The most distinctive feature of this site is a phenylalanine on one of the target's helices, part of a greasy patch with acidic residues close by. The target is an RNA polymerase sigma factor 70 region 4 type 2 domain-containing protein from Bacteroidota, and the sequence shown may be only one domain of it. The binder is a nanobody, numbered sequentially along the chain shown.

Target sequence: MTLQNVIEERALLKEFQSGDRIAFERIFRLYNTSLIFFATRLMASFEQVDPQEIVMDVFLKLHDKRTDFTTLSSIKAFLYISVKNSCLNAIEKEKVRLRRFDTYILDFDEAEQNVLSKIIQAEVLQELYAAIELLPEPYRIVMQKIIDGKSAKEISQELDIPVSTVNTQKSRAISLLKNNLSGAGIALLLLYF

Starting binder sequence: DVQLVESGGGLVQAGGSLRLSCAASGFTFSSSIMYWGRQAPGKGREWVSGIIVGFGPTAYASSVKGRFTISRDNAKNTLYLQMNNLKPEDTALYYCVKKDYTSSGNSGDYNTKKYWGQGTQVTVSS

This is the structural model for those sequences.
Amino acid sequence: MTLQNVIEERALLKEFQSGDRIAFERIFRLYNTSLIFFATRLMASFEQVDPQEIVMDVFLKLHDKRTDFTTLSSIKAFLYISVKNSCLNAIEKEKVRLRRFDTYILDFDEAEQNVLSKIIQAEVLQELYAAIELLPEPYRIVMQKIIDGKSAKEISQELDIPVSTVNTQKSRAISLLKNNLSGAGIALLLLYF
Amino acid sequence: DVQLVESGGGLVQAGGSLRLSCAASGFTFSSSIMYWGRQAPGKGREWVSGIIVGFGPTAYASSVKGRFTISRDNAKNTLYLQMNNLKPEDTALYYCVKKDYTSSGNSGDYNTKKYWGQGTQVTVSS
Repeated sequence: MTLQNVIEERALLKEFQSGDRIAFERIFRLYNTSLIFFATRLMASFEQVDPQEIVMDVFLKLHDKRTDFTTLSSIKAFLYISVKNSCLNAIEKEKVRLRRFDTYILDFDEAEQNVLSKIIQAEVLQELYAAIELLPEPYRIVMQKIIDGKSAKEISQELDIPVSTVNTQKSRAISLLKNNLSGAGIALLLLYF
Repeated sequence: DVQLVESGGGLVQAGGSLRLSCAASGFTFSSSIMYWGRQAPGKGREWVSGIIVGFGPTAYASSVKGRFTISRDNAKNTLYLQMNNLKPEDTALYYCVKKDYTSSGNSGDYNTKKYWGQGTQVTVSS
């Protein structure tokens, strides 16, 4: 991290902690798309709750706790953990509601939710992101854009390469990542991708 | 007391536009998250759009993105939904929602108490 980047992060965080609207919007723009992608993957075929509603709720909770955060890393960890918890709670609440209407649901049980909770801990997220940062190009940039929530088509356009090349690089990157991740990290990788 | 009163619904032909309003009172409007939801006949409630009122960030359900615009006027404590290029499947009772995030404290608690308006009917004819 360069001295300029450290100074810019400190200034952003100082304004954010004070409740500044522009600082909040900048943090929202940094993470909103990747959080929606994350929530969408967790909620997969569960259509009763929109992932964007969950993510917006989490940003308000971030604002309420703003003075607790002195680094972007701690903000990111809070956001992902909070989105995870909200997604799992929403799924469980909707399963209970749907059972009251005599509707059959196969998606999740308590044991599966406990496994997902262990997989999606801040430490495992950090492990995955660190492994991605260690990838050689072109795999690192492709995987970073996927984590940011970009489609293969969007990545193809941004990098000026065919969609088929993006997909090949993704597959190769996943293979390389599996060699450098714990079991929980591999499970998170497979949930993401 | 929290009060939410929707207006601006009506009958419109497919491709038309409507602007919904939600007059809010009984809470600090500028420090809240507010949503538009809808309920079609015989269906469950569907989240449509949300805004972090004091800060401006917005989000949209994929079914309405690009056609609907959420906004607010903080001076009038009023939430808006501009609905363009309306389709028959947009026919529903539209309502605004205020979430209560006071003293909850629970990170990731999706189930914070909600306050609902009575709704305004939107009917889109083919």

That phenylalanine is the target's Phe24. In the starting design, binder residues Ile52, Phe55 and Pro57, all in CDR2, pack against it. Nearby, Ile33 in CDR1 and Tyr101 in CDR3 rest on the target's Leu60, while Lys99 and Lys114 in CDR3 form salt bridges with the target's Glu53. Every structure and every binding outcome here is computed; nothing has been measured. Each candidate is compared with the current lead, which at first is the starting design.

Is N111K an upgrade?

No, it is predicted to be more of a sidegrade, and the lead stays unchanged. Binder residue 111 lies in CDR3 and has no lasting contact with the target as either asparagine or lysine. The new positive charge probably finds no partner within reach.

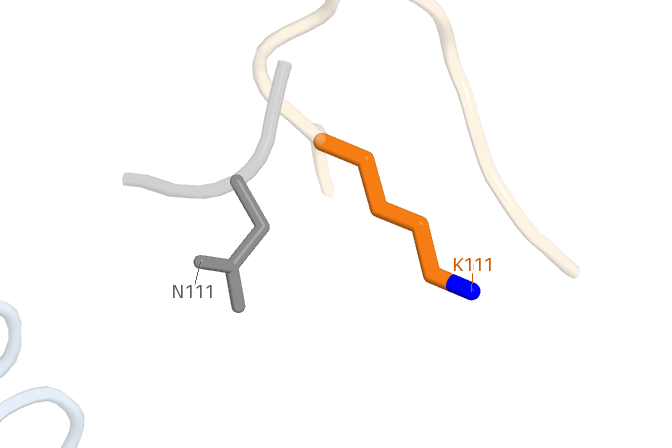
Close-up of N111K, old side chain gray and new one orange, with no target residue (blue elsewhere) close enough to be drawn. Only one of the repeated predictions is pictured each time, with dashes for its possible hydrogen bonds; some don't hold up in repeat predictions, and the text doesn't count them.

Is P57F a neutral change as far as binding goes?

Yes, the prediction is neutral, and the mutation is not kept. In CDR2, Phe57 packs on the same target residues as Pro57 did: Phe24, Glu25 and Phe28. The binder's Ile52 loses its packing on Phe24, which may offset whatever the larger aromatic ring adds.

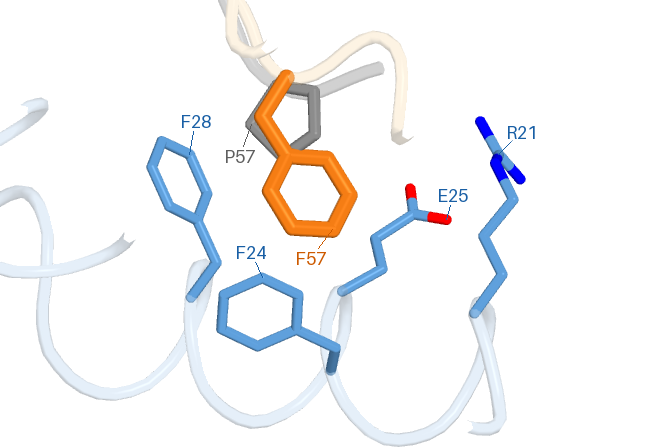
Close-up of P57F with the target's Arg21, Phe24, Glu25 and Phe28.

For the I52N variant, indicate the direction of any change in binding to the target.

Downward: binding is predicted to deteriorate, so the lead keeps Ile52. This CDR2 isoleucine packs on the target's Phe24 and Met56. With asparagine, the model no longer settles on a trustworthy arrangement of the complex. A likely reason is that a polar side chain suits this greasy surface poorly.

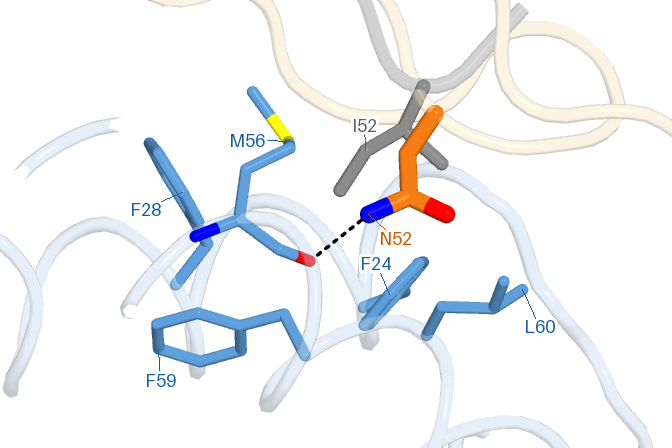
Close-up of I52N with the target's Phe24, Phe28, Met56, Phe59 and Leu60.

Is G54R an upgrade?

Yes, a predicted upgrade, and G54R joins the lead. Gly54, in CDR2, only grazes the target's Arg21; Arg54 grazes Arg21 and His63. Such slight contacts do not really explain the gain.

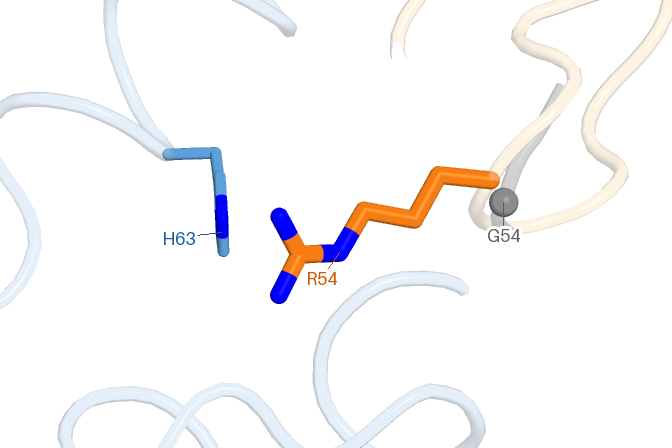
Close-up of G54R with the target's His63.

Is F55S/N106T/D109I a neutral change as far as binding goes?

No, it is predicted to be strongly detrimental, and none of the three mutations is kept. In the lead, the CDR2 residue Phe55 packs on the target's Arg21, Phe24 and His63. In CDR3, Asn106 has no lasting contact and Asp109 only brushes the target's Asn89. The candidate yields no dependable binding arrangement. Losing the aromatic ring at 55 may contribute, but the mutations arrive together and the blame cannot be divided.

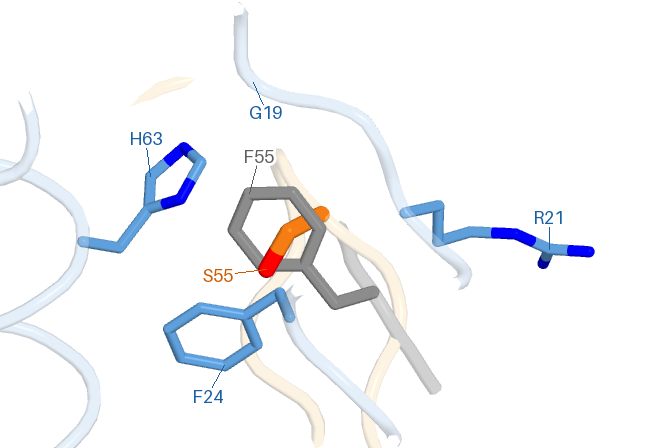
Close-up of F55S with the target's Gly19, Arg21, Phe24 and His63.

For the I33L/G105Y/Y110A variant, indicate the direction of any change in binding to the target.

No directional change is predicted, and the lead stands. In CDR1, Leu33 reaches the target's Met56 and Asp57 as well as the Leu60 that Ile33 already covers. In CDR3, Ala110 gives up the packing of Tyr110 on Asp57, and Tyr105 finds no more to hold than Gly105 did. The gain at 33 may balance the loss at 110, though the combination cannot prove it.

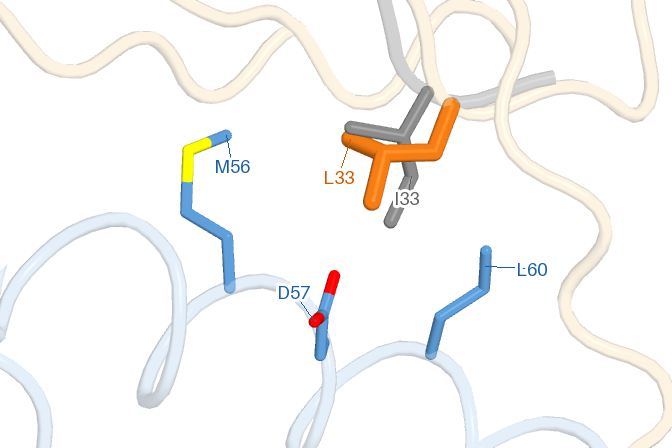
Close-up of I33L with the target's Met56, Asp57 and Leu60.

Is G50V an upgrade?

No, a large predicted downgrade, so Gly50 stays. This CDR2 glycine lies close to the target's Met56 but touches it only lightly. With valine there, no reliable complex emerges from the model. The added bulk probably does not fit at a position that had no side chain.

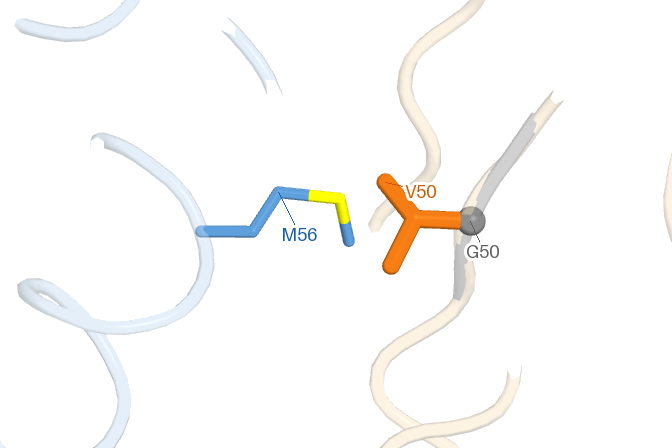
Close-up of G50V, the variant laid onto the earlier design's pose, with the target's Met56.

Is P57V a neutral change as far as binding goes?

No, it is predicted to be beneficial, and P57V joins G54R in the lead. Pro57 packs on the target's Phe24 and Phe28; Val57 keeps both and adds Glu25. A compact, nonpolar side chain seems to suit this aromatic surface, although the contacts alone do not show why valine should outdo the earlier phenylalanine.

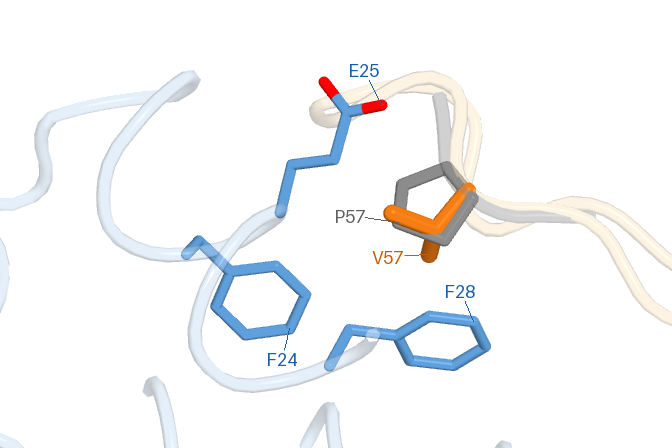
Close-up of P57V with the target's Phe24, Glu25 and Phe28.

For the F55V variant, indicate the direction of any change in binding to the target.

Downward: binding is predicted to weaken, and Phe55 remains. Val55 still packs on the target's Arg21, Phe24 and His63, and the binder's Ile52 even gains packing on Phe59 and Leu60. The smaller side chain may simply cover less of the surface in this pose, but the list of contacts does not show a clear loss.

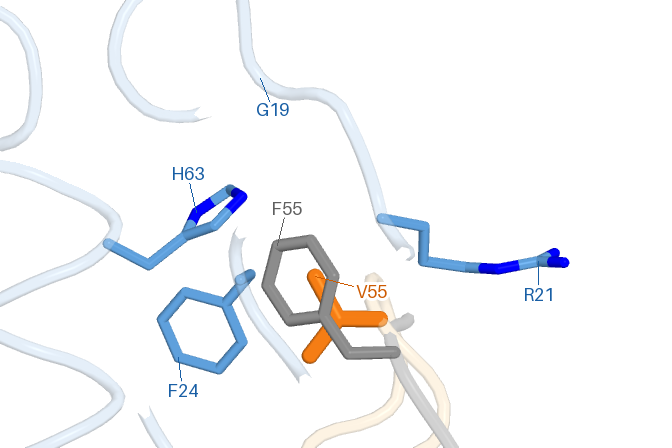
Close-up of F55V with the target's Gly19, Arg21, Phe24 and His63.

Is S104T an upgrade?

No, the prediction is more of a sidegrade, and the lead does not change. Residue 104, in CDR3, has no lasting contact with the target before or after. One small polar side chain replaces another, away from the interface, so little change is unsurprising.

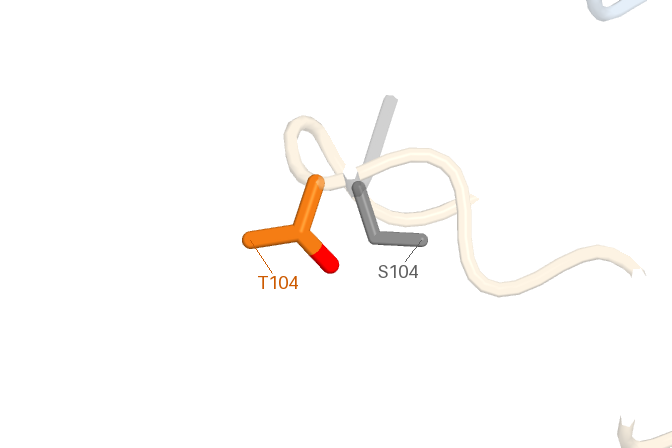
Close-up of S104T, with no target residue close enough to be drawn.

Is F29S/F55V/S104T a neutral change as far as binding goes?

No, it is predicted to be beneficial, and all three mutations enter the lead. Residue 29, in CDR1, touches nothing lasting on the target as Phe or Ser, and neither does residue 104. Val55 packs on the target's Phe24 and His63 but no longer on Arg21. The whole pose shifts: the binder's Tyr110 now packs on and hydrogen-bonds to Asp64, Ala59 reaches Phe28, and Tyr60 loses its backbone hydrogen bond to Gln52. The new Tyr110 contacts may help. F55V alone was unfavorable and S104T alone neutral, so the benefit belongs to the combination; F29S has not been tested by itself.

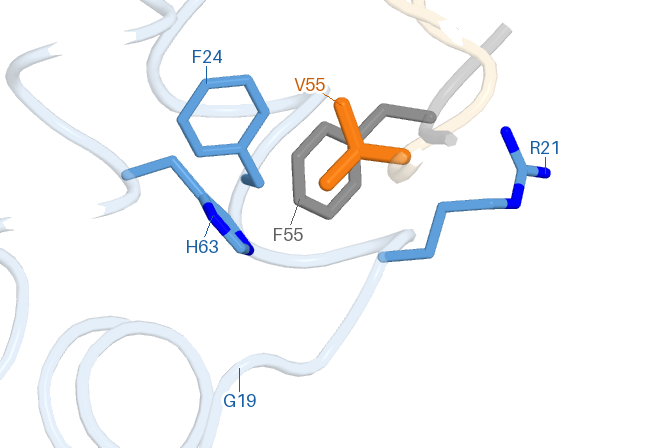
Close-up of F55V, here alongside F29S and S104T, with the target's Gly19, Arg21, Phe24 and His63.

For the T58V variant, indicate the direction of any change in binding to the target.

No directional change is predicted, and Thr58 stays. This CDR2 residue uses its backbone to hydrogen-bond to the target's Arg29, and Val58 does the same. That probably explains the tolerance, even though the binder's Ala59 loses its packing on Phe28.

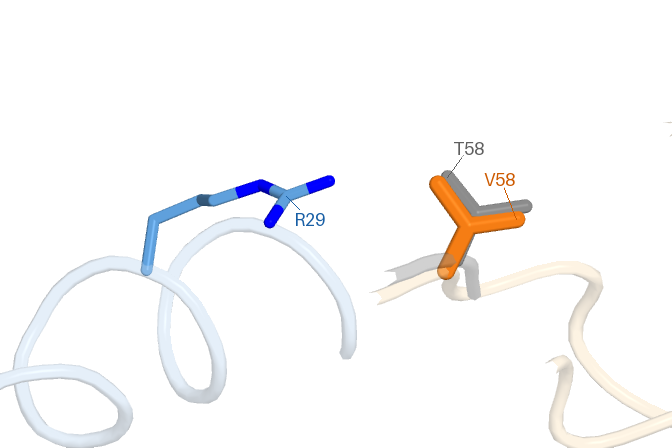
Close-up of T58V with the target's Arg29.

Is Y35E an upgrade?

No, it is predicted to be a sidegrade, and Tyr35 stays. In CDR1, Tyr35 packs on the target's Glu53; Glu35 instead places a negative charge near Glu53 and Asp57, and the binder's Lys114 loses its salt bridge with Glu53. That should hurt, yet Ile33 gains packing on Asp57, Ile52 gains Leu60, and Tyr60 regains its backbone hydrogen bond to Gln52. These gains may compensate.

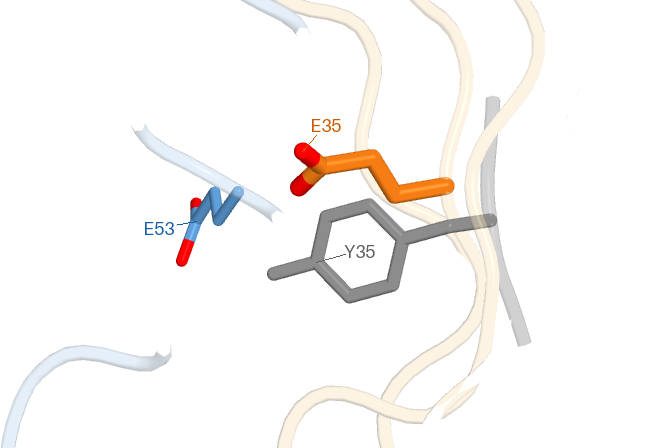
Close-up of Y35E with the target's Glu53.

Is Y35T/T58I/S107G a neutral change as far as binding goes?

Yes, predicted neutral, and the lead is unchanged. Thr35 loses Tyr35's packing on the target's Glu53, Ile58 trades the backbone hydrogen bond to Arg29 for a light touch on Phe28, and residue 107, in CDR3, grazes Lys65 either way. Lys114 again loses its salt bridge with Glu53, while Ile33 and Ile52 gain packing on Asp57 and Leu60. Losses and gains may cancel, but the mutations cannot be judged separately.

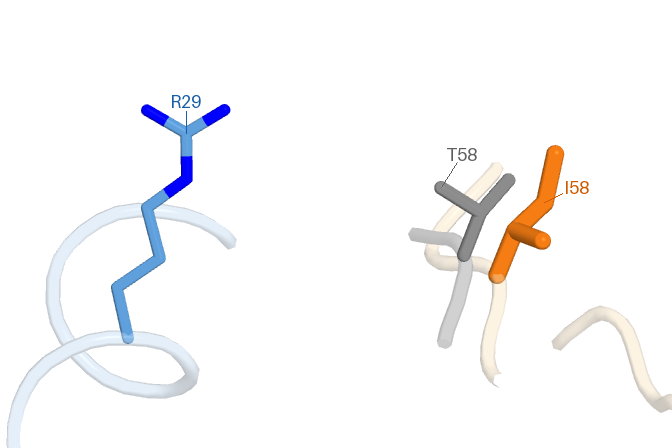
Close-up of T58I with the target's Arg29.

For the R54P variant, indicate the direction of any change in binding to the target.

Upward: binding is predicted to improve, and Pro54 replaces Arg54 in the lead. Arg54 only skims the target's His63 and Asp64. Pro54 packs on Leu60 and His63, and its backbone hydrogen-bonds to Arg21. A compact, nonpolar residue is plausibly a better match for Leu60 than a long charged one.

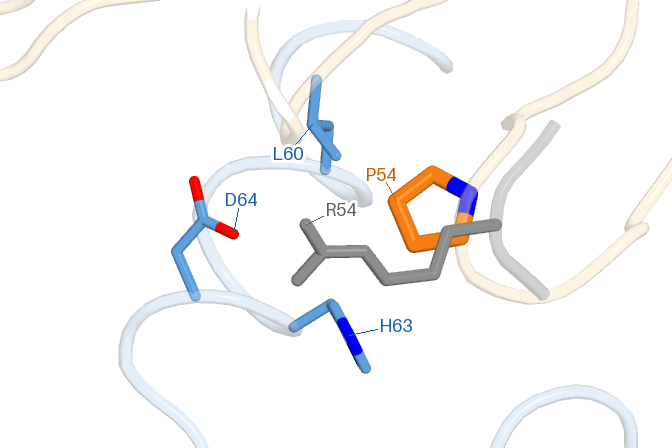
Close-up of R54P with the target's Leu60, His63 and Asp64.

Is S31N/P54D/V57P an upgrade?

No, a predicted downgrade, and all three mutations are dropped. In CDR1, Ser31 hydrogen-bonds to the target's Asp64, whereas Asn31 only brushes Leu60 and Asp64. In CDR2, Asp54 keeps just a faint touch on Arg21, and Pro57 gives up Glu25. Losing Pro54's packing and backbone hydrogen bond may matter, but the combination hides each mutation's share.

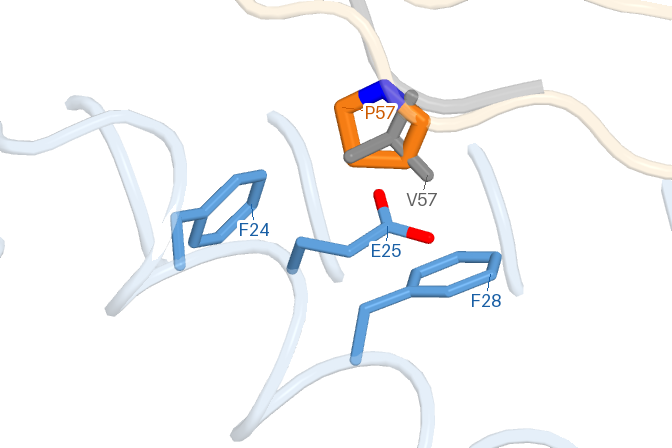
Close-up of V57P with the target's Phe24, Glu25 and Phe28.

Is Y35R a neutral change as far as binding goes?

No, it is predicted to be detrimental, and Tyr35 is retained. Tyr35 packs on and hydrogen-bonds to the target's Glu53. Arg35 packs there too and forms a salt bridge, but the binder's Lys99 loses its own salt bridge with Glu53. The two positive side chains may be competing for one acid.

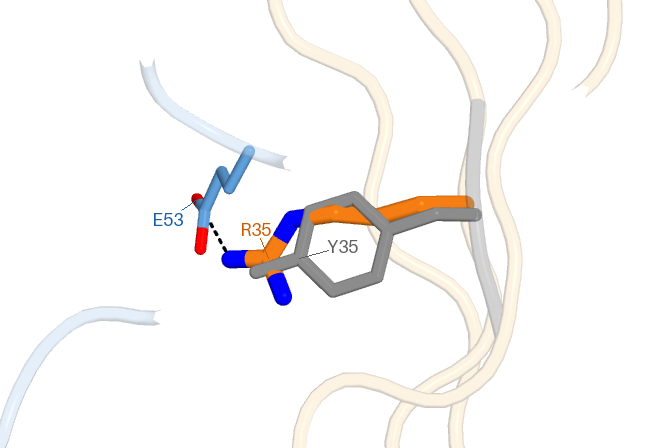
Close-up of Y35R with the target's Glu53.

For the T58S variant, indicate the direction of any change in binding to the target.

No directional change is predicted, so Thr58 stays. Ser58 touches the target's Phe28, Arg29 and Met56 only lightly, much as Thr58 grazes Phe28. Elsewhere, the binder's Trp47 gains packing on Glu53, while Tyr35 loses its hydrogen bond to Glu53 and Tyr101 its packing on Asp57. These shifts may offset one another.

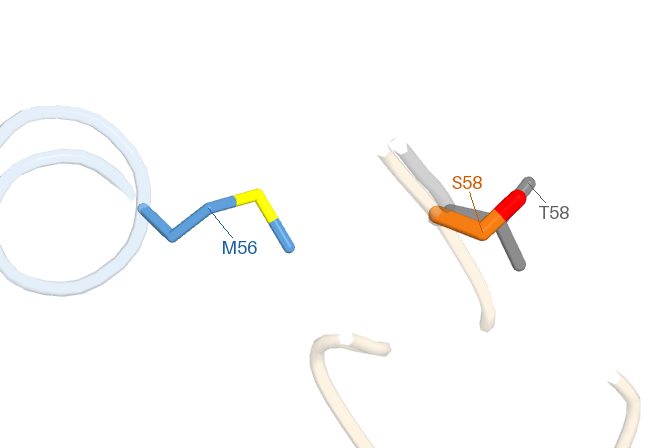
Close-up of T58S with the target's Met56.

The overall best is therefore the lead set by R54P, carrying F29S, G54P, F55V, P57V and S104T relative to the start. It is predicted to bind far better than the starting design.

Final binder sequence: DVQLVESGGGLVQAGGSLRLSCAASGFTSSSSIMYWGRQAPGKGREWVSGIIVPVGVTAYASSVKGRFTISRDNAKNTLYLQMNNLKPEDTALYYCVKKDYTSTGNSGDYNTKKYWGQGTQVTVSS

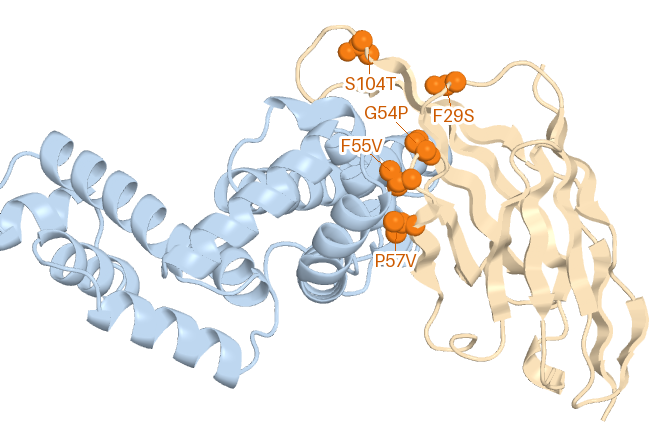
The whole final complex, target pale blue and binder pale orange, with side chains that differ from the start as orange spheres.

What does this target want from a binder? The predictions favor a nonpolar CDR2 surface against Phe24, Phe28, Met56 and Leu60: isoleucine at 52, valine at 57 and proline at 54. Asparagine at 52 is unfavorable, and aspartate at 54 appears only in a losing combination. Position 55 needs more caution: valine loses alone but belongs to a winning trio, so its value seems to depend on the pose. Gly50 is best left without a side chain, judging by valine's failure there.

Around the acidic residues, the final model uses Lys99 and Lys114 to engage Glu53, with Lys99 also reaching Asp57; neither lysine has been varied. Tyr35 works well beside them, and adding arginine there is unfavorable, so more positive charge is not automatically better. Ser31 and Tyr110 both contact Asp64 and look worth keeping, though no mutation isolates either. At 33, an aliphatic side chain suits Leu60. Position 58 tolerates the changes tried, and 104 and 111 offer little leverage because their side chains find no lasting contact.